# Antibody variants against a YdhG-like domain-containing protein

The target is a YdhG-like domain-containing protein from Bacteroidota.

Target sequence: MEALENYYLNKTEPNQSCLLALRSIILNQDKDINETQKWGMPCFCYKKKIFCYLWTNKKTNEPYILMVEGKLLDFPELEEGDRKKMKVLKVNPNQDLPIKTIETILQKALEFYRI

Starting antibody Fv, numbered sequentially along each chain: VH: EVQLVQSGAEVKKPGESLKISCKGSGYSFSDYAIGWVRQMPGKGLEWMGIIFPSESLIRYSPSFQGQVTISADKSITTAYLQWSSLKASDTAMYYCARMPYKGLGGDLHWGQGTLVTVSS VL: DIVMTQTPLSSPVTLGQPASISCRSSQSLLFGNGNNYLYWLQQRPGQPPRLLIYEASNRASGVPDRFSGSGAGTDFTLKISRVEAEDVGVYYCMQDLQSYVTFGGGTKVEIK

Backbone model:
């Protein structure tokens, strides 16, 4: 819990504010979403299942959301890269957040968790 | 089948460099993190660090920060552990582990180990 | 850092009798999602570690039902209901809650 707050507070602007906004957006998608950590980085669960991670790019420090069940999601905003299961939603911290798009993707992903 | 195959045993002298490998197969390499664990002779397990190959993200335990280099080559599905200058105290068995998918669950797999012996 | 303390250090047991191994963490391993980030590993002589129990109480694939894990928060127990010859080895608890993993010191199970 203290390490998780340090993750956010140790980021420089605009990345810190962007990460905090994304954290709030993810948590607000469903009352059963909880924040935890893995390997010192934010991890969000729907009940007991990991739903997504909220990380920063090593080179640019720009935030991104790593969608655990990305293979089930077909959105042009999601980048597969060389992954087979997970997909990345990159977020530009220097622009207004595309909140509606982010929420649409998150809600679609949650459908696979709500059984 | 998920397999982690590590490079063979090494006998080295203090001051020499070394790079050992952990080749993953039977799974999507970029979807999983690889951790490295040291076990000194007759001792317990010690965490060294972790790499997420797709994210180019590396986290070291404090005891190993600056002491070793962890890396990966996604094109050949291989993770590496490297020393620039070995010490006798580096004599140990080194394991790689594929960490659980989704950060939870029982999908934790271990390599067979690489014995590194450093002596004059 | 989360310190993991195992007891006993050595557990000699008679074949067919139970064994019980305790692990205590310096901080709670229970997080807001309800999971305990606690694993039990078995290391047979000369072999790499093998996962037995994940998330405190779930048996990994292929692990016999004589192995069970229990506990939450800071106190965890691994039980072997009837020890068999193949169960000889060192058992470790492991946490992966924080930035890096830590292990217990190990418990040697041996047949007396």
């Amino acid at each position: 819990m203290e390490a998780l707050e340090n993750y956010y507070l140790n980021k420089t602007e605009p990345n810190q504010s962007c990460l905090l906004a994304l954290r709030s957006i993810i948590l607000n998608q469903d009352k059963d979403i909880n924040e935890t950590q893995k390997w010192g980085m934010p991890c969000f669960c729907y009940k007991k299942k990991i739903f997504c991670y909220l990380w920063t790019n090593k080179k640019t420090n720009e935030p991104y959301i790593l969608m655990v069940e990305g293979k089930l999601l077909d959105f042009p905003e999601l980048e597969e890269g060389d992954r087979k299961k997970m997909k990345v939603l990159k977020v530009n911290p220097n622009q207004d957040l595309p909140i509606k798009t982010i929420e649409t993707i998150l809600q679609k992903a949650l459908e696979f968790y709500r059984i | 089948e998920v397999q982690l195959v590590q490079s063979g045993a090494e006998v080295k002298k203090p001051g020499e460099s070394l790079k050992i490998s952990c080749k993953g197969s039977g799974y999507s390499f970029s979807d999983y993190a690889i951790g490295w664990v040291r076990q000194m002779p007759g001792k317990g397990l010690e965490w060294m660090g972790i790499i997420f190959p797709s994210e180019s993200l590396i986290r070291y335990s404090p005891s190993f920060q600056g002491q070793v280099t962890i890396s990966a080559d996604k094109s050949i599905t291989t993770a590496y552990l490297q020393w620039s200058s070995l010490k006798a105290s580096d004599t140990a068995m080194y394991y790689c582990a594929r960490m659980p998918y989704k950060g939870l669950g029982g999908d934790l797999h271990w390599g067979q180990g690489t014995l590194v012996t450093v002596s004059s | 850092d989360i310190v993991m303390t195992q007891t006993p250090l050595s557990s000699p047991v008679t074949l067919g009798q139970p064994a019980s191994i305790s692990c205590r963490s310096s901080q709670s391993l229970l997080f807001g999602n309800g999971n305990n980030y606690l694993y039990w590993l078995q290391q047979r002589p000369g072999q790499p570690p093998r996962l037995l129990i994940y998330e405190a109480s779930n048996r990994a694939s292929g692990v016999p039902d004589r192995f069970s894990g229990s506990g939450a928060g800071t106190d965890f127990t691994l039980k072997i209901s009837r020890v068999e010859a193949e169960d000889v080895g060192v058992y470790y608890c492991m946490q992966d809650l924080q930035s890096y993993v830590t292990f217990g010191g190990g418990t040697k199970v041996e047949i007396k």

Every structure and binding outcome here is a prediction, with no laboratory measurement behind it.

## 1. Heavy-chain S30R + light-chain G32N

In the starting design, our initial template, heavy-chain S30 hydrogen-bonds to target D82, and light-chain G32 grazes target N34. Predicted affinity is about the same, so the template stays. R30 forms a salt bridge with D82, but heavy-chain D31 loses its hydrogen bond to the target M86 backbone, possibly cancelling the benefit.

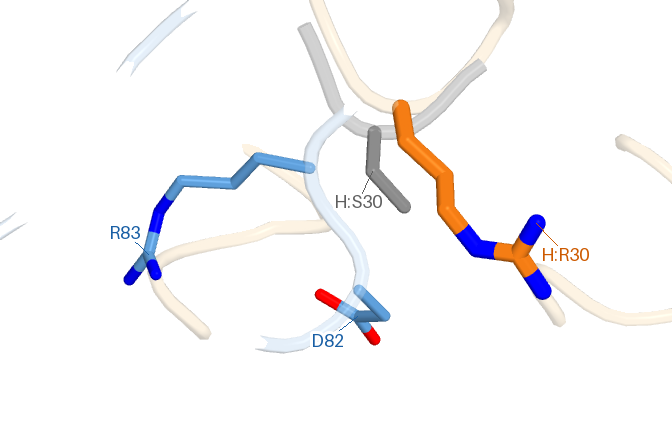
Heavy-chain S30R, with the old side chain gray, the new one orange, and target D82 and R83 blue. These views use one predicted model apiece and draw its polar contacts as dashes; the text counts only contacts that most of the models share.

## 2. Heavy-chain I58Y + Y101G

I58 has no consistent partner, while Y101 rests against target M86. The pair leaves predicted affinity essentially unchanged and is not kept. Y58 reaches target K58, whereas G101 makes little contact and several contacts elsewhere disappear. Gains and losses may balance.

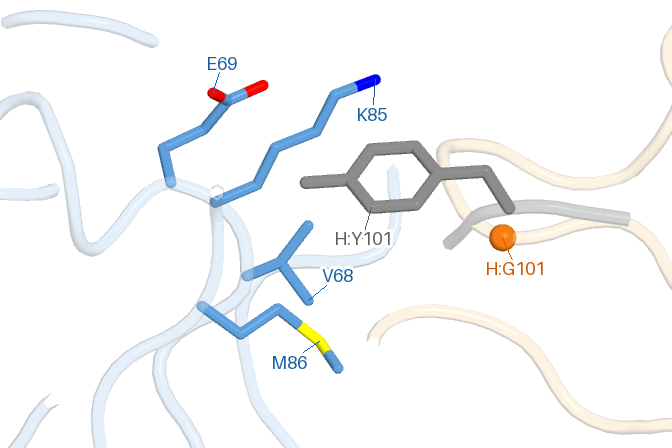
Heavy-chain Y101G with target V68, E69, K85 and M86.

## 3. Light-chain N33Q + D96Q

N33 lies against target C45, and D96 forms a salt bridge with target K38. Predicted affinity is lower. The variant cannot be placed reliably, so its contacts are unknown. Losing the charge opposite K38 is a plausible cause, though either change could contribute.

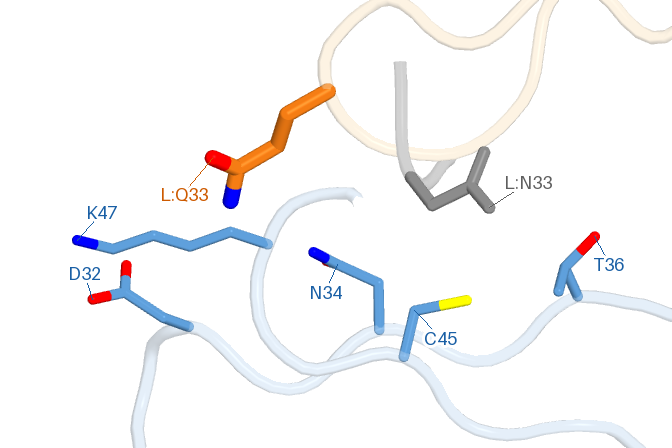
Light-chain N33Q laid onto the template's pose, with target N34, T36, C45 and K47.

## 4. Heavy-chain S28Q + light-chain S99I

Heavy-chain S28 touches target K84, and light-chain S99 only brushes target W39 and G40. This variant has lower predicted affinity. Its pose is uncertain, leaving no contacts to explain the drop or assign it to one change.

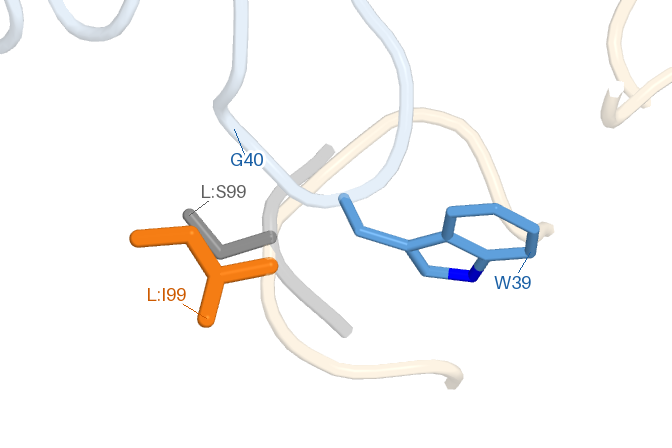
Light-chain S99I beside target W39 and G40.

## 5. Heavy-chain D31R + light-chain S99Y

Heavy-chain D31 hydrogen-bonds to the backbone of target K84, K85 and M86, while light-chain S99 skims target W39 and G40. Predicted affinity is far lower, and no dependable pose emerges. Arginine would bring positive charge to an already basic loop, although the tyrosine's effect cannot be separated out.

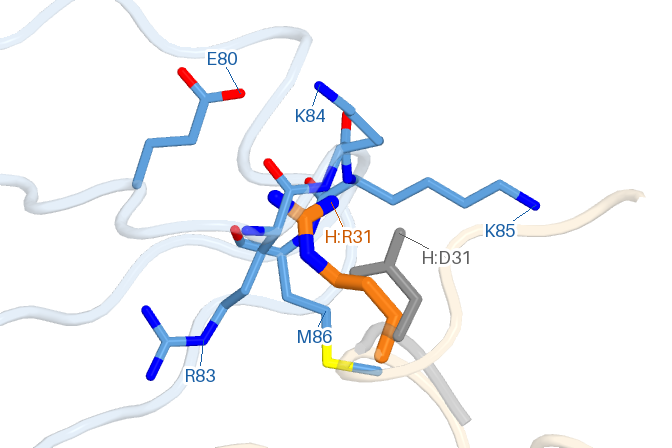
Heavy-chain D31R overlaid on the template's pose, with target R83 through M86.

## 6. Light-chain D96T

D96, in CDR-L3, pairs with the positive charge of target K38. With threonine there, predicted affinity is much lower. No reliable structure results, but this single change shows that the aspartate matters, probably because a neutral side chain cannot replace its salt bridge. That reading also fits variant 3.

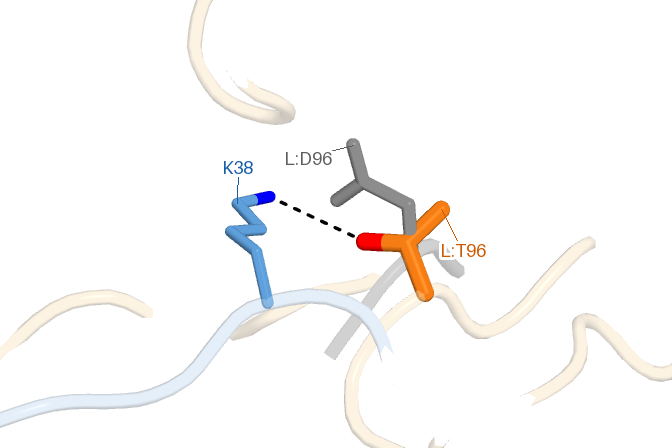
Light-chain D96T with target K38.

## 7. Heavy-chain D31Y + light-chain N33L

Heavy-chain D31 holds the target's K84–M86 backbone, and light-chain N33 contacts target C45. Together the changes give far lower predicted affinity, without a trustworthy pose. Lost backbone hydrogen bonds are a likely reason, but this pair alone cannot establish it.

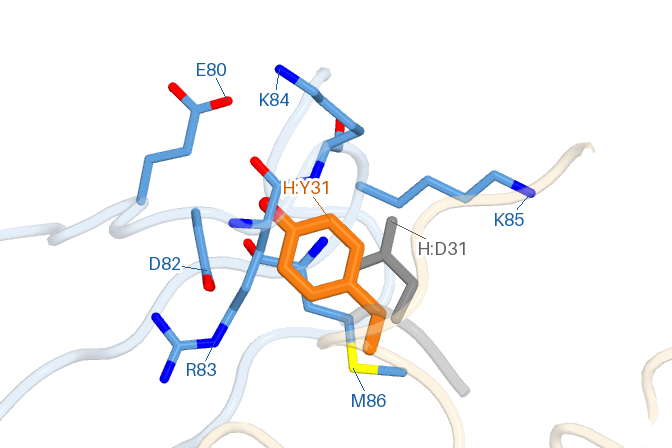
Heavy-chain D31Y placed on the template's pose, with target D82 through M86.

## 8. Heavy-chain D31Y

Here only D31, the partner of the target's K84–M86 backbone, is replaced. Predicted affinity is again far lower, so this change suffices without light-chain N33L. The pose is unresolved, but a bulky, neutral ring presumably cannot gather several backbone NH groups as a compact carboxylate can.

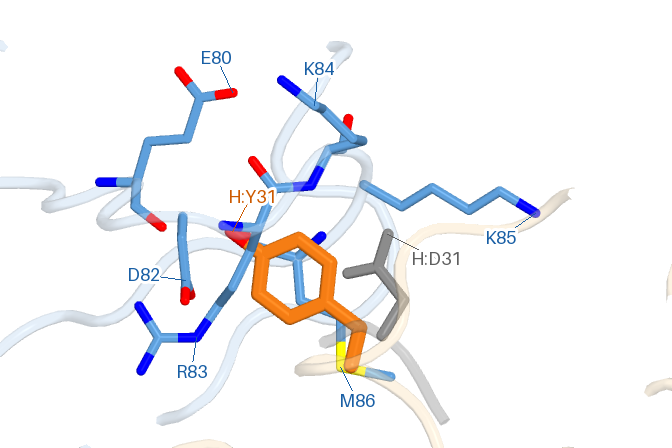
Heavy-chain D31Y superimposed on the template's pose, near target E80 and D82 through M86.

## 9. Heavy-chain S30H

S30 sits against target D82 and hydrogen-bonds to it. There is no appreciable difference in predicted affinity, and the starting design remains the template. Histidine keeps the contact without the hydrogen bond. Alongside variant 1, this suggests a position that tolerates different polar side chains.

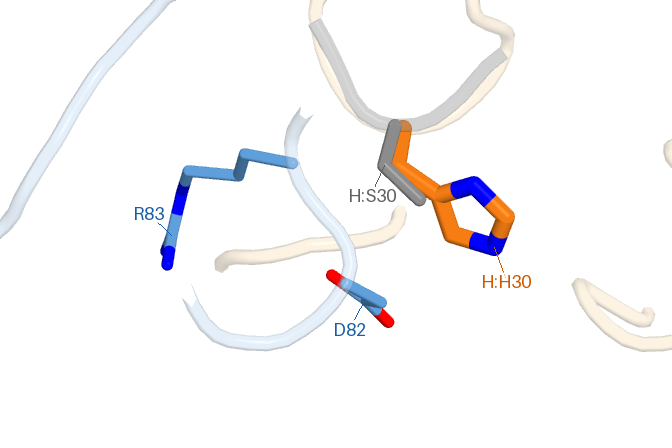
Heavy-chain S30H with target D82 and R83.

## 10. Heavy-chain Y101M + light-chain S99L

Heavy-chain Y101, in CDR-H3, leans on target M86, while light-chain S99 lightly touches target W39 and G40. Predicted affinity is higher, and this variant becomes the template.

Heavy-chain M101 keeps the M86 contact, adds target W39 and Y53, and hydrogen-bonds to Y53 through its own backbone. Flexible methionine may fit among these aromatic residues better than a rigid ring. Light-chain L99 still makes little contact, but neither change is tested alone, and other contacts shift too.

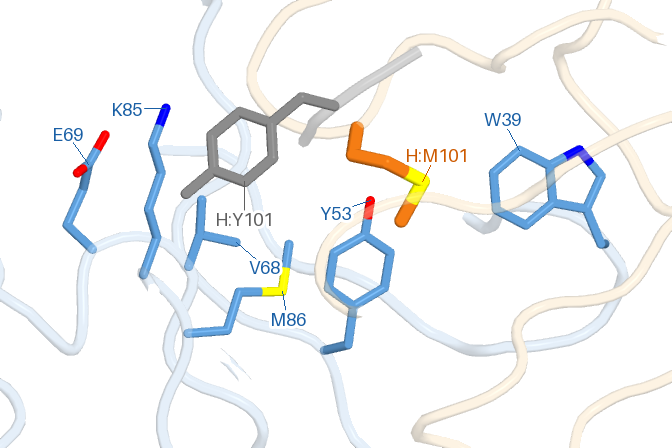
Heavy-chain Y101M with target W39, Y53, V68 and M86.

## 11. Heavy-chain K102L + light-chain L99N

Heavy-chain K102 touches target V68, shares a backbone hydrogen bond with target I50 and forms a salt bridge with target E69, but lies near the positive target K85. Light-chain L99 grazes target W39 and G40. The result is higher predicted affinity, and both changes enter the template.

Heavy-chain L102 retains only the V68 contact, while light-chain N99 hydrogen-bonds to the G40 backbone. Relief of charge repulsion, the new hydrogen bond, or both may outweigh the lost salt bridge.

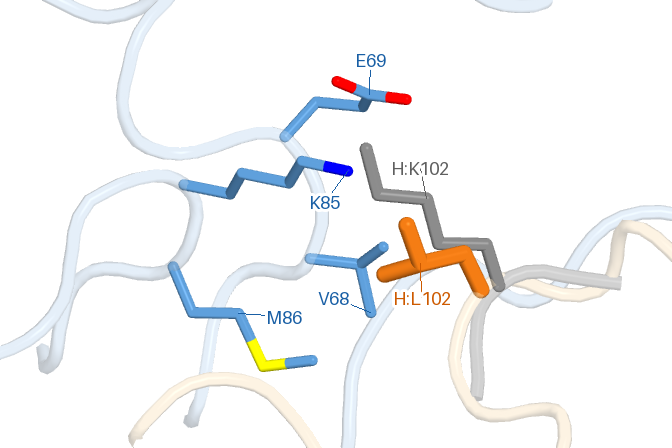
Heavy-chain K102L with target V68, E69, K85 and M86.

## 12. Heavy-chain D31Y + S56M

D31 still bonds to the target's K84–M86 backbone, and S56 now meets target K58. Predicted affinity comes out far lower than the template's, with no convincing pose. Given variant 8, losing the aspartate could account for this, leaving the effect of S56M unknown.

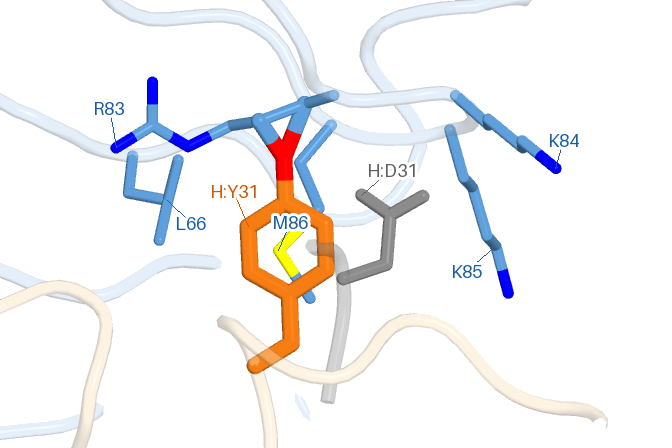
Heavy-chain D31Y with target L66 and R83 through M86.

## 13. Heavy-chain L57W + light-chain N33D

Heavy-chain L57 nestles against target W39, M41 and W55. Light-chain N33 touches target K47 and K48 and hydrogen-bonds to the K47 backbone. Predicted affinity is sharply lower.

Heavy-chain W57 keeps only M41, and light-chain D33 trades its partners for target C45. Tryptophan may be too large for this hydrophobic patch, though the lost light-chain hydrogen bond could also matter.

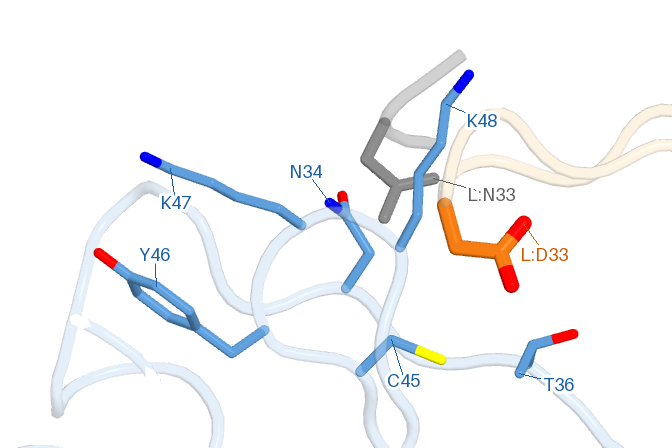
Light-chain N33D with target C45, Y46, K47 and K48.

## 14. Heavy-chain A33Y + light-chain Y37W

Heavy-chain A33 contacts target W39, while light-chain Y37 scarcely reaches target T36 and C45. Enlarging both gives lower predicted affinity.

Heavy-chain Y33 still meets W39, light-chain W37 gains target K38 and I50, and light-chain N99 adds hydrogen bonds. These contacts do not explain the decline: more contact need not mean a better fit.

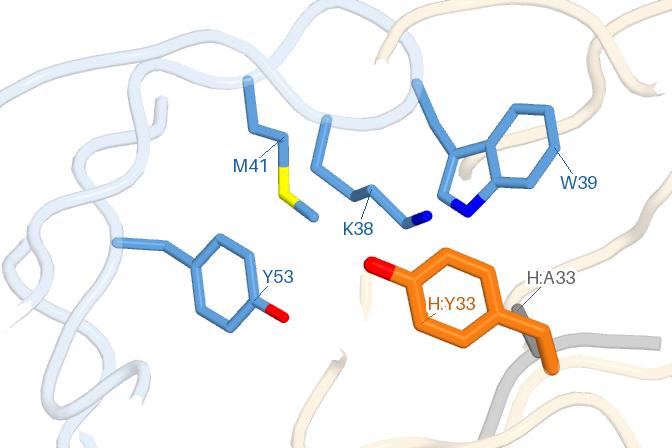
Heavy-chain A33Y with target K38, W39, M41 and Y53.

## 15. Heavy-chain D31N

D31 lies against target R83 and K85 while bonding to the K84–M86 backbone. Asparagine, similar in size but neutral, makes predicted affinity far lower.

N31 touches target M86 without those hydrogen bonds, and neighbouring heavy-chain S30 loses its packing against target D82 and R83. Since arginine and tyrosine variants also fare poorly, the loop appears to need the carboxylate itself.

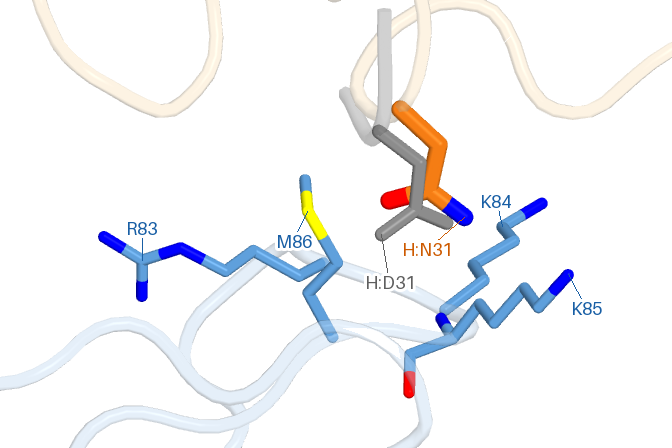
Heavy-chain D31N with target R83 through M86.

## 16. Light-chain Y37G

Y37, in CDR-L1, makes only glancing contact with target T36 and C45. Predicted affinity is higher with glycine, and the change is kept.

G37 has no lasting target contact. Elsewhere, heavy-chain R59 and light-chain Q98 gain hydrogen bonds to the backbone of target W39 and G40, respectively, while a few other contacts disappear. Removing bulk may let nearby loops settle, which would also be consistent with variant 14.

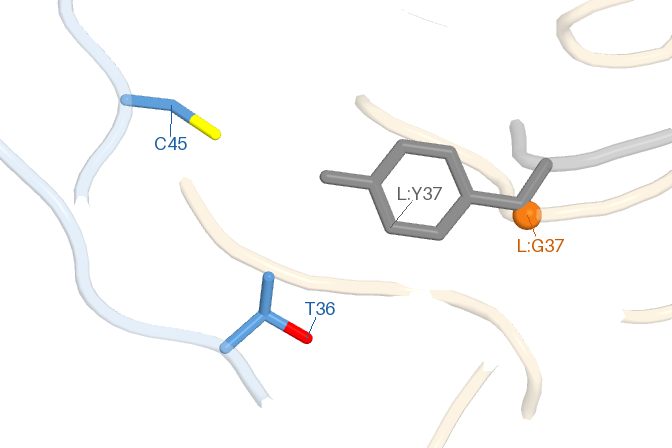
Light-chain Y37G with target T36 and C45.

## The resulting design

Variant 16 is the best overall, with far higher predicted affinity than the start and a confidently modelled interface. It carries heavy-chain Y101M + K102L and light-chain Y37G + S99N.

Final sequence: VH: EVQLVQSGAEVKKPGESLKISCKGSGYSFSDYAIGWVRQMPGKGLEWMGIIFPSESLIRYSPSFQGQVTISADKSITTAYLQWSSLKASDTAMYYCARMPMLGLGGDLHWGQGTLVTVSS VL: DIVMTQTPLSSPVTLGQPASISCRSSQSLLFGNGNNGLYWLQQRPGQPPRLLIYEASNRASGVPDRFSGSGAGTDFTLKISRVEAEDVGVYYCMQDLQNYVTFGGGTKVEIK

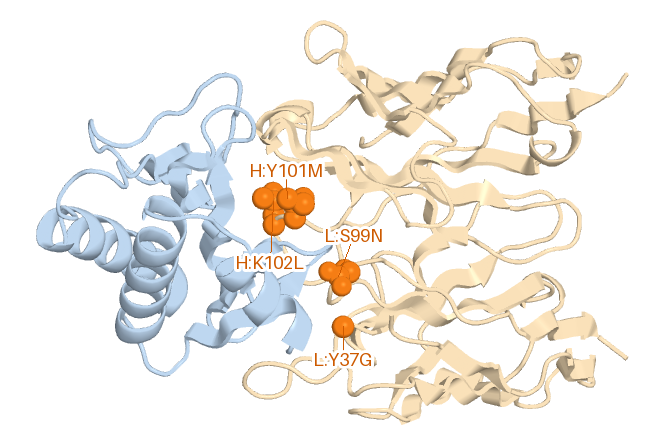
The final complex, with the target pale blue, the antibody pale orange, and side chains that differ from the start as orange spheres.

## What this target wants from a binder

The predictions most clearly favor two aspartates: heavy-chain D31 for the target's K84–M86 backbone, and light-chain D96 for target K38. Every variant replacing either has lower predicted affinity.

They also favor nonaromatic hydrophobic side chains on the heavy chain: M101 against target W39 and Y53, L102 against target V68, and L57 against target M41 and W55. A small polar residue such as asparagine appears to suit light-chain 99. These preferences come from paired changes and are less certain. Glycine is favored over tyrosine at light-chain 37, while heavy-chain 30 accepts serine, arginine or histidine.

Avoid neutralizing either aspartate, even with a look-alike amide. The predictions also counsel caution with positive charge near target K85, and with larger aromatic residues at heavy-chain 33 and 57 or light-chain 37.